A binder for this site faces a mixed chemical problem. Its helices and neighbouring strands carry aromatic and aliphatic side chains among many charged ones, so covering the nonpolar surface also means accommodating charges that would otherwise sit in water. The target is a type II toxin-antitoxin mRNA interferase toxin of the RelE/StbE family, from Nitrososphaerota, and the binder is a 116-residue nanobody. Nothing here was made or tested: structures and binding effects alike are predictions.

Target sequence: MEKYRIQVARRFEKDFRTLDWEMKRRADSIIRRLEAEPFIGKPLRGELKGKRSLRIGNYRIIYVIDEKNRIITLLTIRPRRTAYR

Starting nanobody: QVQLQESGGGLVQAGGSLRLSCAASGNNFANAPSGWYRQAPGKEREFVAGIFRTITFYADSVKGRFTISRDNAKNTVYLQMNSLKPEDTAVYYCAAYDSSTELDYWGQGTQVTVSS

Computed backbone of the complex, before any changes:
């Protein structure tokens, strides 16, 4: 099965630059997994309908899949919300 | 066995340029998180520049003067250093992360000396 190609949105680039090195390494591991298994992220609802979320530590990657062209676009990586606030 | 080999260090006058190379062997580091660190005598090792896929990022002290790049086909990461200053004098280390082993790998270091 051929891997998906990764594209990176400008917002993701900005978010990624703020991560410490350990989190950058973990993001690399998750992105490589997405190349082979694009649908492992949770489908999102509401305003984010059509996007998927994949957890990485205290962050999540938001992305979209173009199945026809076999492209994943990484949109943002941002902190997860806690259940109580 | 994964090995990183730095080259391109040396002595240069202030205002000059050098290009460092970091060639990886033993595994495919295409798009692997990679970077450059440096350590001057009596100081802690500090981050200089990094590259993740196409995303580059730099320490404030080198922004606008240094450029990190890579050639995935050659398994090589580069650091172009322009407008060098005496405070850039240090041993420069390359580092790369291999997600398949979950280990960081480091080169042996290359000396950069900037004279006034």

Numbering is sequential along each chain and follows no antibody scheme. All mutations are in the nanobody. Each mutant is built on and compared with the baseline, the best design so far.

## Mutant 1: Ser34Ala + Arg53Tyr

Ser34, in CDR1, grazes target Trp21. Arg53, in CDR2, forms a salt bridge with target Glu35 but lies near the like charge of Arg32. The mutant ranks lower and has no reliable bound structure. Losing the salt bridge may matter, though the two mutations cannot be separated here.

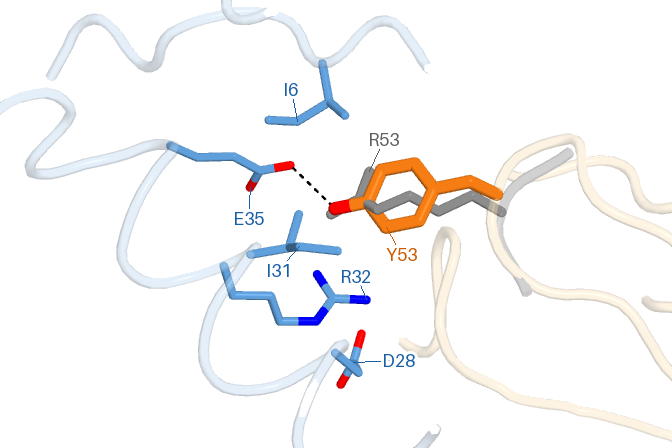
Arg53Tyr near target Ile31, Arg32 and Glu35, with the old side chain in gray, the new one in orange and target residues in blue. Throughout, dashed lines are the polar contacts of just the one model drawn; the description keeps to bonds found in a majority of the models.

## Mutant 2: Arg53Tyr + Leu103Lys

Arg53 again gives up its pairing with target Glu35, while Leu103, in CDR3, has no lasting target contact. The combination is expected to reduce affinity. Tyr53 lies against target Ile6 and Ile31 and hydrogen-bonds to Glu35, Lys103 stays out of the interface, and binder Asp104 loses its packing against target Arg25. The ring's new contacts apparently do not cover the losses.

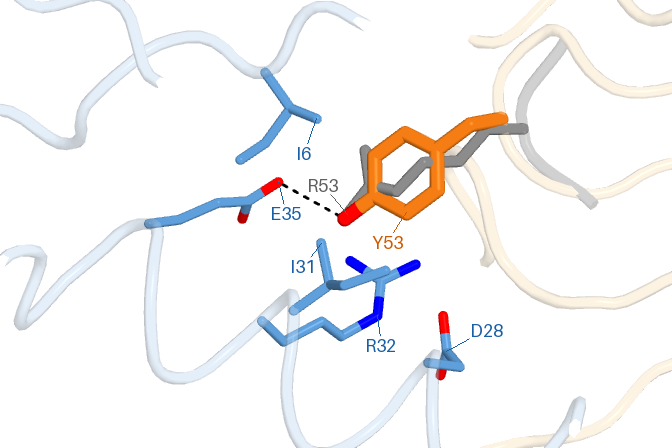
Arg53Tyr among target Ile6, Asp28, Ile31, Arg32 and Glu35.

## Mutant 3: Ala32Val + Ser34His + Thr56Ile

In CDR1, Ala32 and Ser34 only brush target Arg32 and Trp21, respectively. Thr56, in CDR2, makes a backbone hydrogen bond with target Arg17. This mutant ranks far lower, with no dependable placement on the target. All three side chains grow, so crowding or altered loop shape is plausible, but no single mutation can be blamed.

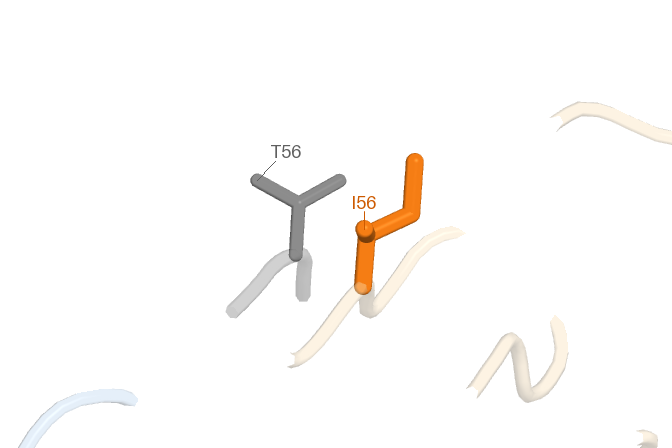
Thr56Ile, with no target residue near enough to be drawn.

## Mutant 4: Arg53Tyr

Now Arg53, the partner of target Glu35, changes alone. The mutation is predicted to destabilize the complex greatly, and the binding mode becomes uncertain. In this background, the salt bridge seems worth more than relief from repulsion by target Arg32.

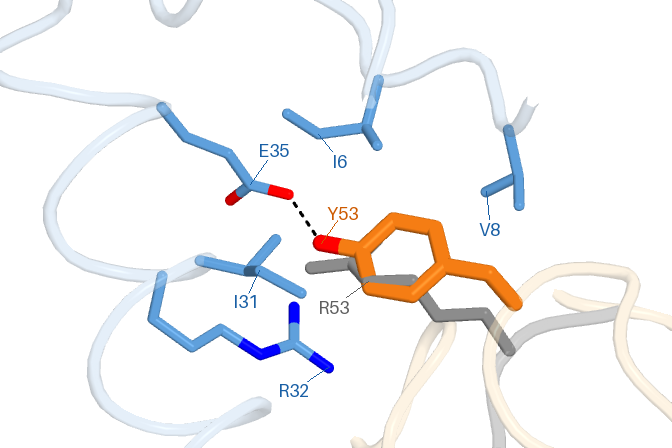
Arg53Tyr beside target Ile6, Val8, Ile31, Arg32 and Glu35.

## Mutant 5: Phe52Asp

Phe52, in CDR2, rests against target Phe16, Asp28 and Ile31. The mutant is predicted to bind much more weakly, and no convincing complex emerges. Aspartate removes a broad nonpolar surface and would bring a negative charge close to target Asp28, and both effects are likely to be costly.

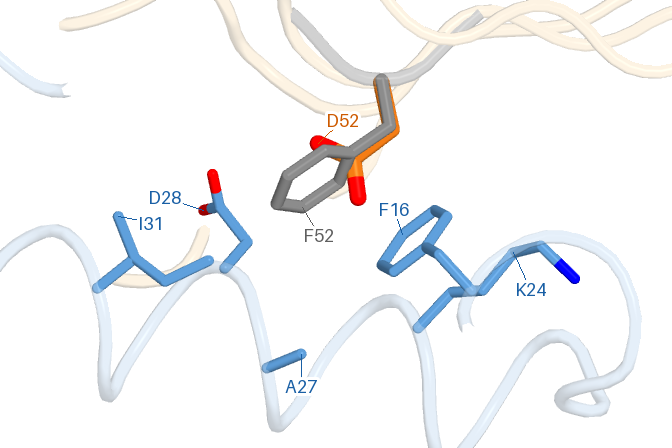
Phe52Asp laid onto the earlier design's pose, near target Phe16, Asp28 and Ile31.

## Mutant 6: Phe52Tyr + Ile55Phe

Phe52 covers target Phe16, Asp28 and Ile31, and Ile55, also in CDR2, nestles among target Val8, Phe12, Glu13, Phe16 and Arg17. A large reduction in affinity is expected, with no trustworthy bound arrangement. A ring may fit poorly in the space that isoleucine fills, but this pair alone cannot show that.

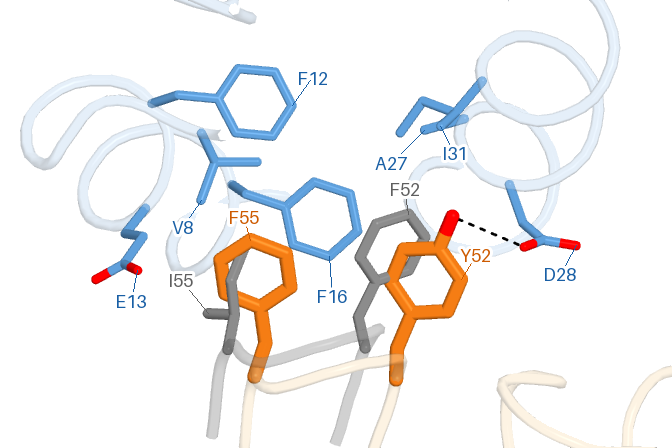
Phe52Tyr + Ile55Phe near target Val8, Phe12, Phe16, Asp28 and Ile31.

## Mutant 7: Ser34Met

Ser34 makes only glancing contact with target Trp21. Methionine leaves the ranking essentially unchanged, and the baseline stays. The longer side chain finds no consistent partner on the target, suggesting that this position contributes little directly.

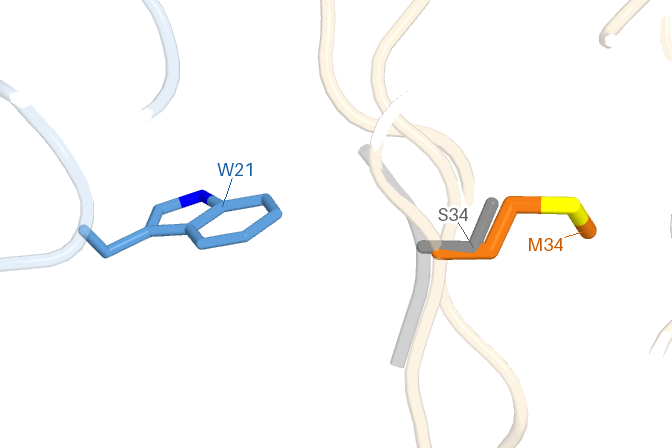
Ser34Met beside target Trp21.

## Mutant 8: Pro33Ser

Pro33, in CDR1, sits against target Trp21 and Asp28. The substitution is predicted to destabilize the complex. Ser33 only skims target Trp21, Lys24 and Asp28. A small polar side chain probably offers too little surface to the tryptophan, and the loop may also miss proline's rigidity.

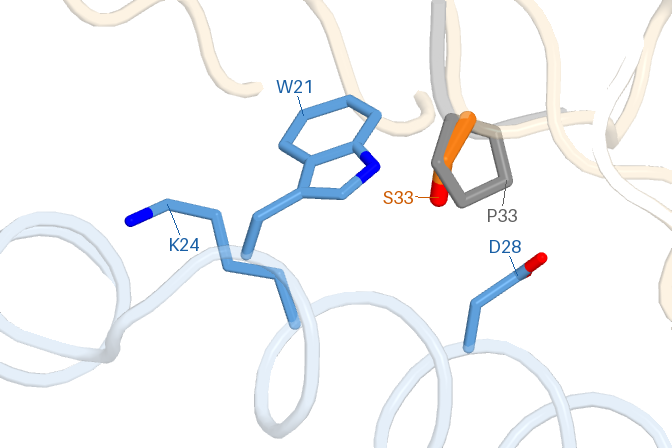
Pro33Ser near target Trp21, Lys24 and Asp28.

## Mutant 9: Phe52Tyr

Phe52, which contacts target Phe16, Asp28 and Ile31, gains a hydroxyl. The mutant is predicted to bind far more tightly and becomes the baseline. Tyr52 keeps those contacts and adds a hydrogen bond to Asp28. Elsewhere, binder Arg53, Tyr97 and Asp104 gain packing against target Ile6, Asp28 and Trp21, respectively.

The hydroxyl plausibly satisfies the carboxylate while the ring continues to cover the nonpolar patch. This result also points to Ile55Phe, alone or through its combination with Tyr52, as the trouble in mutant 6.

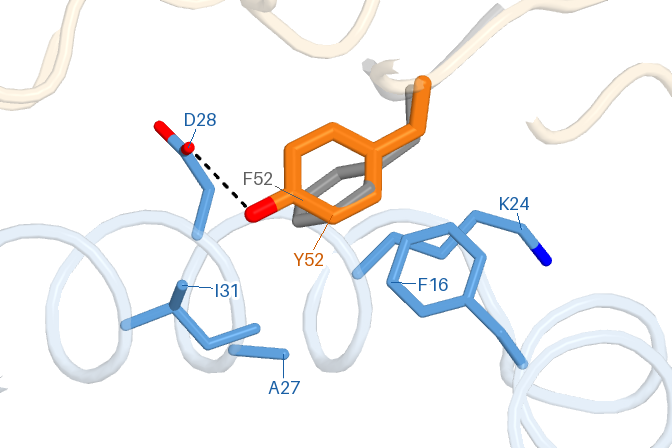
Phe52Tyr among target Phe16, Lys24, Ala27, Asp28 and Ile31.

## Mutant 10: Ile55Phe + Phe57Trp

Ile55 touches target Val8, Phe12, Glu13, Phe16 and Arg17, while its CDR2 neighbour Phe57 lies along target Phe16, Arg17 and Lys24. The mutant ranks lower than the Tyr52 baseline. Trp57 keeps the same partners, but Phe55 loses Phe12 and Arg17. Binder Thr56 also loses its backbone bond to target Arg17, and binder Tyr97 its contacts with target Asp28 and Ser29. The extra bulk may shift the nanobody out of position.

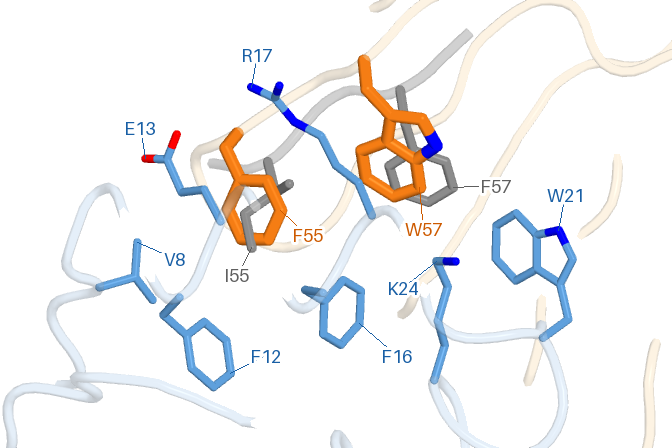
Ile55Phe + Phe57Trp against target Val8, Phe12, Phe16, Arg17 and Lys24.

## Mutant 11: Pro33Leu + Arg53Tyr

Pro33 contacts target Trp21 and Asp28. Arg53 touches target Ile6 and pairs with Glu35, close to Arg32. Together the mutations are expected to enhance affinity, and both enter the baseline.

Leu33 reaches target Phe16, Trp21, Lys24 and Arg25. Tyr53 lies on target Ile6 and Ile31 and hydrogen-bonds to Arg32 and Glu35. Binder Phe57 picks up target Trp21, although binder Asp104 loses that residue and binder Ser99 loses its bond to target Arg32. Wider nonpolar coverage may explain the gain. Since Arg53Tyr alone ranked far lower earlier, it is either tolerated in the new context or outweighed by Leu33.

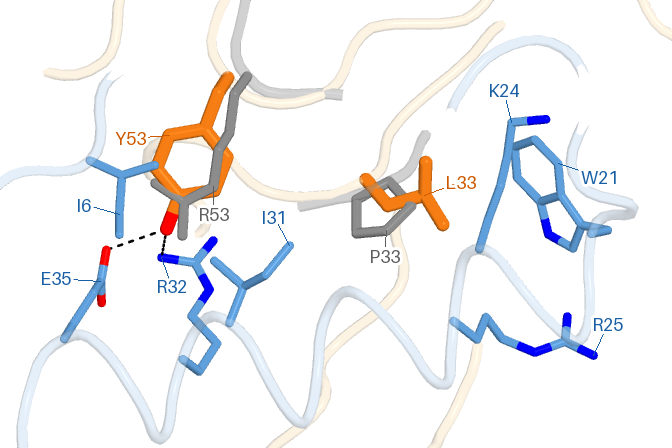
Pro33Leu + Arg53Tyr near target Ile6, Trp21, Lys24, Ile31 and Glu35.

## Mutant 12: Ser34Ala + Tyr52Phe + Leu103Lys

Neither Ser34 nor Leu103 has a steady partner on the target. Tyr52 covers target Phe16, Asp28 and Ile31 and hydrogen-bonds to Asp28. The combination is predicted to stabilize the complex, and all three mutations carry forward.

Phe52 keeps the packing without the hydrogen bond, and Ala34 and Lys103 make no stable contact. Binder Leu33, however, now touches target Asp28 and forms a backbone hydrogen bond with it. That bond may make the tyrosine hydroxyl dispensable, though the credit cannot be assigned to one mutation.

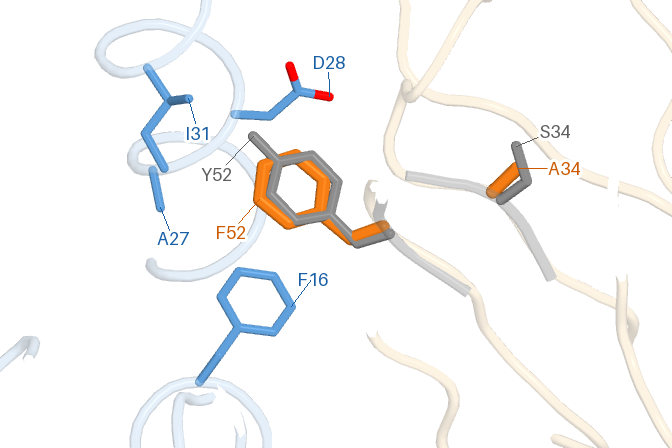
Ser34Ala + Tyr52Phe, shown with target Phe16, Ala27, Asp28 and Ile31.

## Mutant 13: Ile55Leu

Ile55, lodged among target Val8, Phe12, Glu13, Phe16 and Arg17, is exchanged for its isomer. The mutant is predicted to bind more weakly. Leu55 no longer reaches Val8 or Arg17, although binder Tyr53 gains packing against target Glu35. With size and hydrophobicity nearly constant, the likely cause is shape: isoleucine branches closer to the backbone.

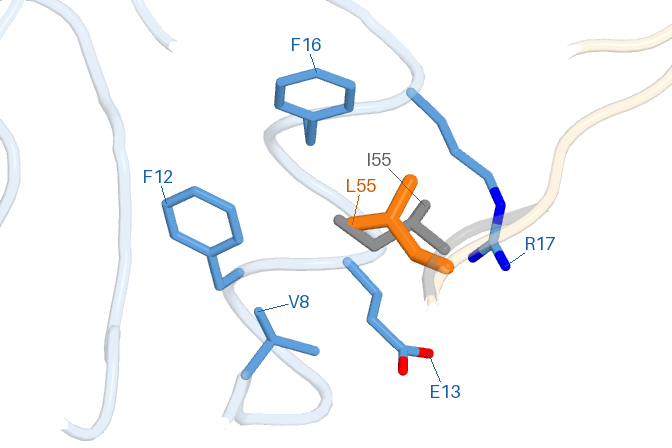
Ile55Leu among target Val8, Phe12, Glu13, Phe16 and Arg17.

## Mutant 14: Ala34Ser + Ser100Ala

Ala34 and the CDR3 residue Ser100 both lack persistent target contacts. Predicted affinity is about the same, so the baseline is retained. The replacements also stay clear of the target, which suggests that Ala34 contributed little to mutant 12.

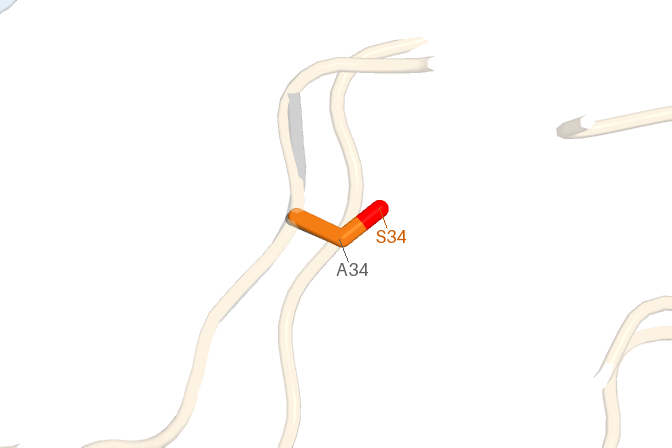
Ala34Ser, with no target residue within drawing distance.

## Mutant 15: Leu33Phe + Tyr97Thr

Leu33 contacts target Phe16, Trp21, Lys24, Arg25 and Asp28, with a backbone bond to the last. Tyr97, in CDR3, lies against target Arg25 and Asp28 and hydrogen-bonds to Ser29. This pair ranks far lower and yields no credible docked structure. Phenylalanine may crowd position 33, threonine may be too short to replace tyrosine, or both.

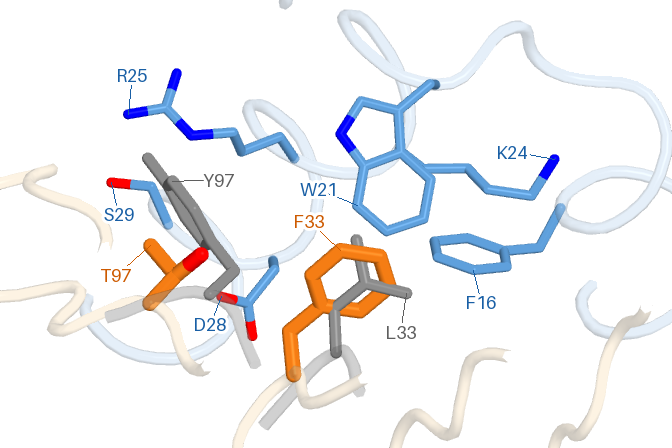
Leu33Phe + Tyr97Thr near target Trp21, Arg25, Asp28 and Ser29.

## Mutant 16: Leu33Lys

Leu33, which spans target Phe16, Trp21, Lys24, Arg25 and Asp28, changes alone. Lysine is expected to reduce affinity sharply. It keeps the backbone bond to Asp28 and most of the packing but loses Phe16, while binder Phe57 and the framework residue Phe47 both lose target Trp21. A positive charge beside target Lys24 and Arg25 probably disrupts this aromatic cluster.

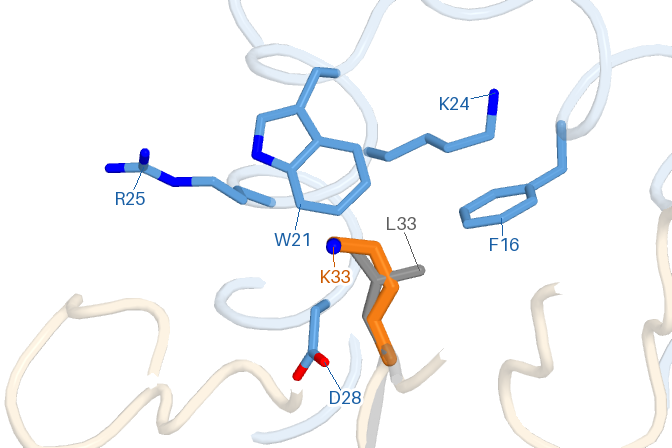
Leu33Lys among target Phe16, Trp21, Lys24, Arg25 and Asp28.

## Mutant 17: Tyr53Phe

Tyr53 rests on target Ile6 and Ile31 and hydrogen-bonds to Glu35. Removing its hydroxyl has no clear effect on the ranking, and tyrosine stays. Phe53 retains both isoleucine contacts and adds packing against target Arg32. In this background the hydrogen bond seems either minor or offset by that packing.

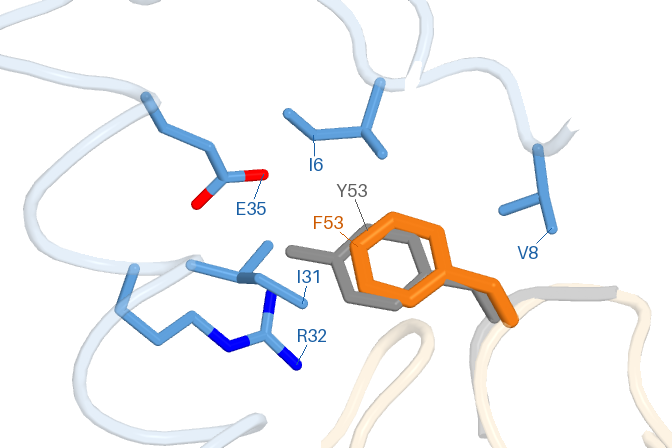
Tyr53Phe beside target Ile6, Val8, Ile31, Arg32 and Glu35.

## Mutant 18: Ala30Leu + Phe52Val

Ala30, in CDR1, makes a backbone hydrogen bond with target Arg32, and Phe52 covers target Phe16, Asp28 and Ile31. Much weaker binding is predicted. Leu30 preserves the backbone bond, but Val52 falls short of Ile31. Binder Leu33 loses target Phe16 and its backbone bond to Asp28, and binder Tyr97 loses Asp28, while binder Tyr53 gains packing on target Glu35. A gap left by the missing ring is the likelier explanation, though Leu30 may contribute.

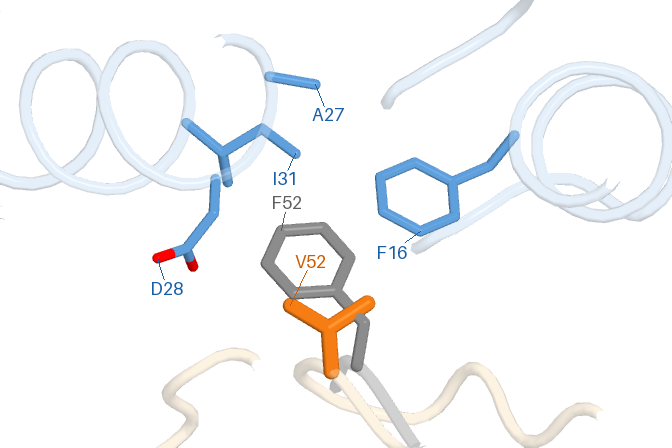
Phe52Val near target Phe16, Ala27, Asp28 and Ile31.

## The resulting design

The best design is mutant 12, which differs from the start by Pro33Leu + Ser34Ala + Arg53Tyr + Leu103Lys. It ranks far higher than the starting nanobody, and its interface is predicted with confidence.

Final nanobody: QVQLQESGGGLVQAGGSLRLSCAASGNNFANALAGWYRQAPGKEREFVAGIFYTITFYADSVKGRFTISRDNAKNTVYLQMNSLKPEDTAVYYCAAYDSSTEKDYWGQGTQVTVSS

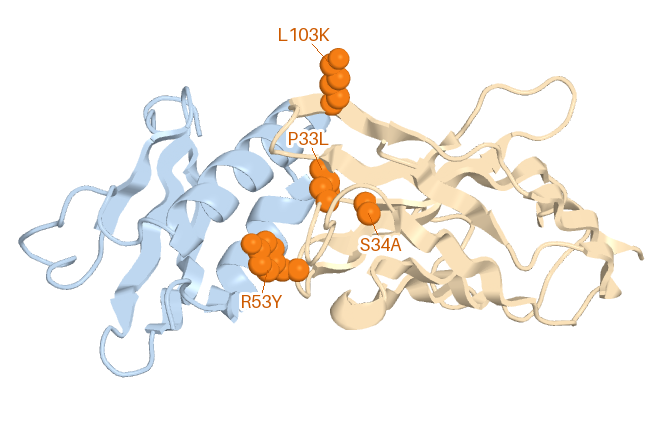
The whole final complex, with the target pale blue, the binder pale orange and side chains that differ from the start as orange spheres.

## What this target asks of a binder

The predictions favor closely fitted nonpolar side chains around target Phe16, Trp21 and Ile31. Binder position 52 does best with an aromatic ring, position 55 with isoleucine, and position 33 with leucine. Target Asp28 appears to want a hydrogen-bond partner, supplied by either the Tyr52 hydroxyl or the Leu33 backbone. At position 53, tyrosine and phenylalanine serve about equally in the final background, whereas the starting design does better with arginine.

Around this core, binder Phe47 and Phe57 cover target Trp21, Tyr97 bonds to target Ser29, Asp104 pairs with target Arg25, and Ala30 and Thr56 make backbone bonds with target Arg32 and Arg17. These contacts are present in the model, but none is tested in isolation. Positions 34, 100 and 103 offer little direct contact.

The predictions disfavor aspartate at 52, serine or lysine at 33, and even leucine at 55. With less certainty, because they appear only in combinations, they also argue against valine at 52 and greater bulk at 33, 55 or 57.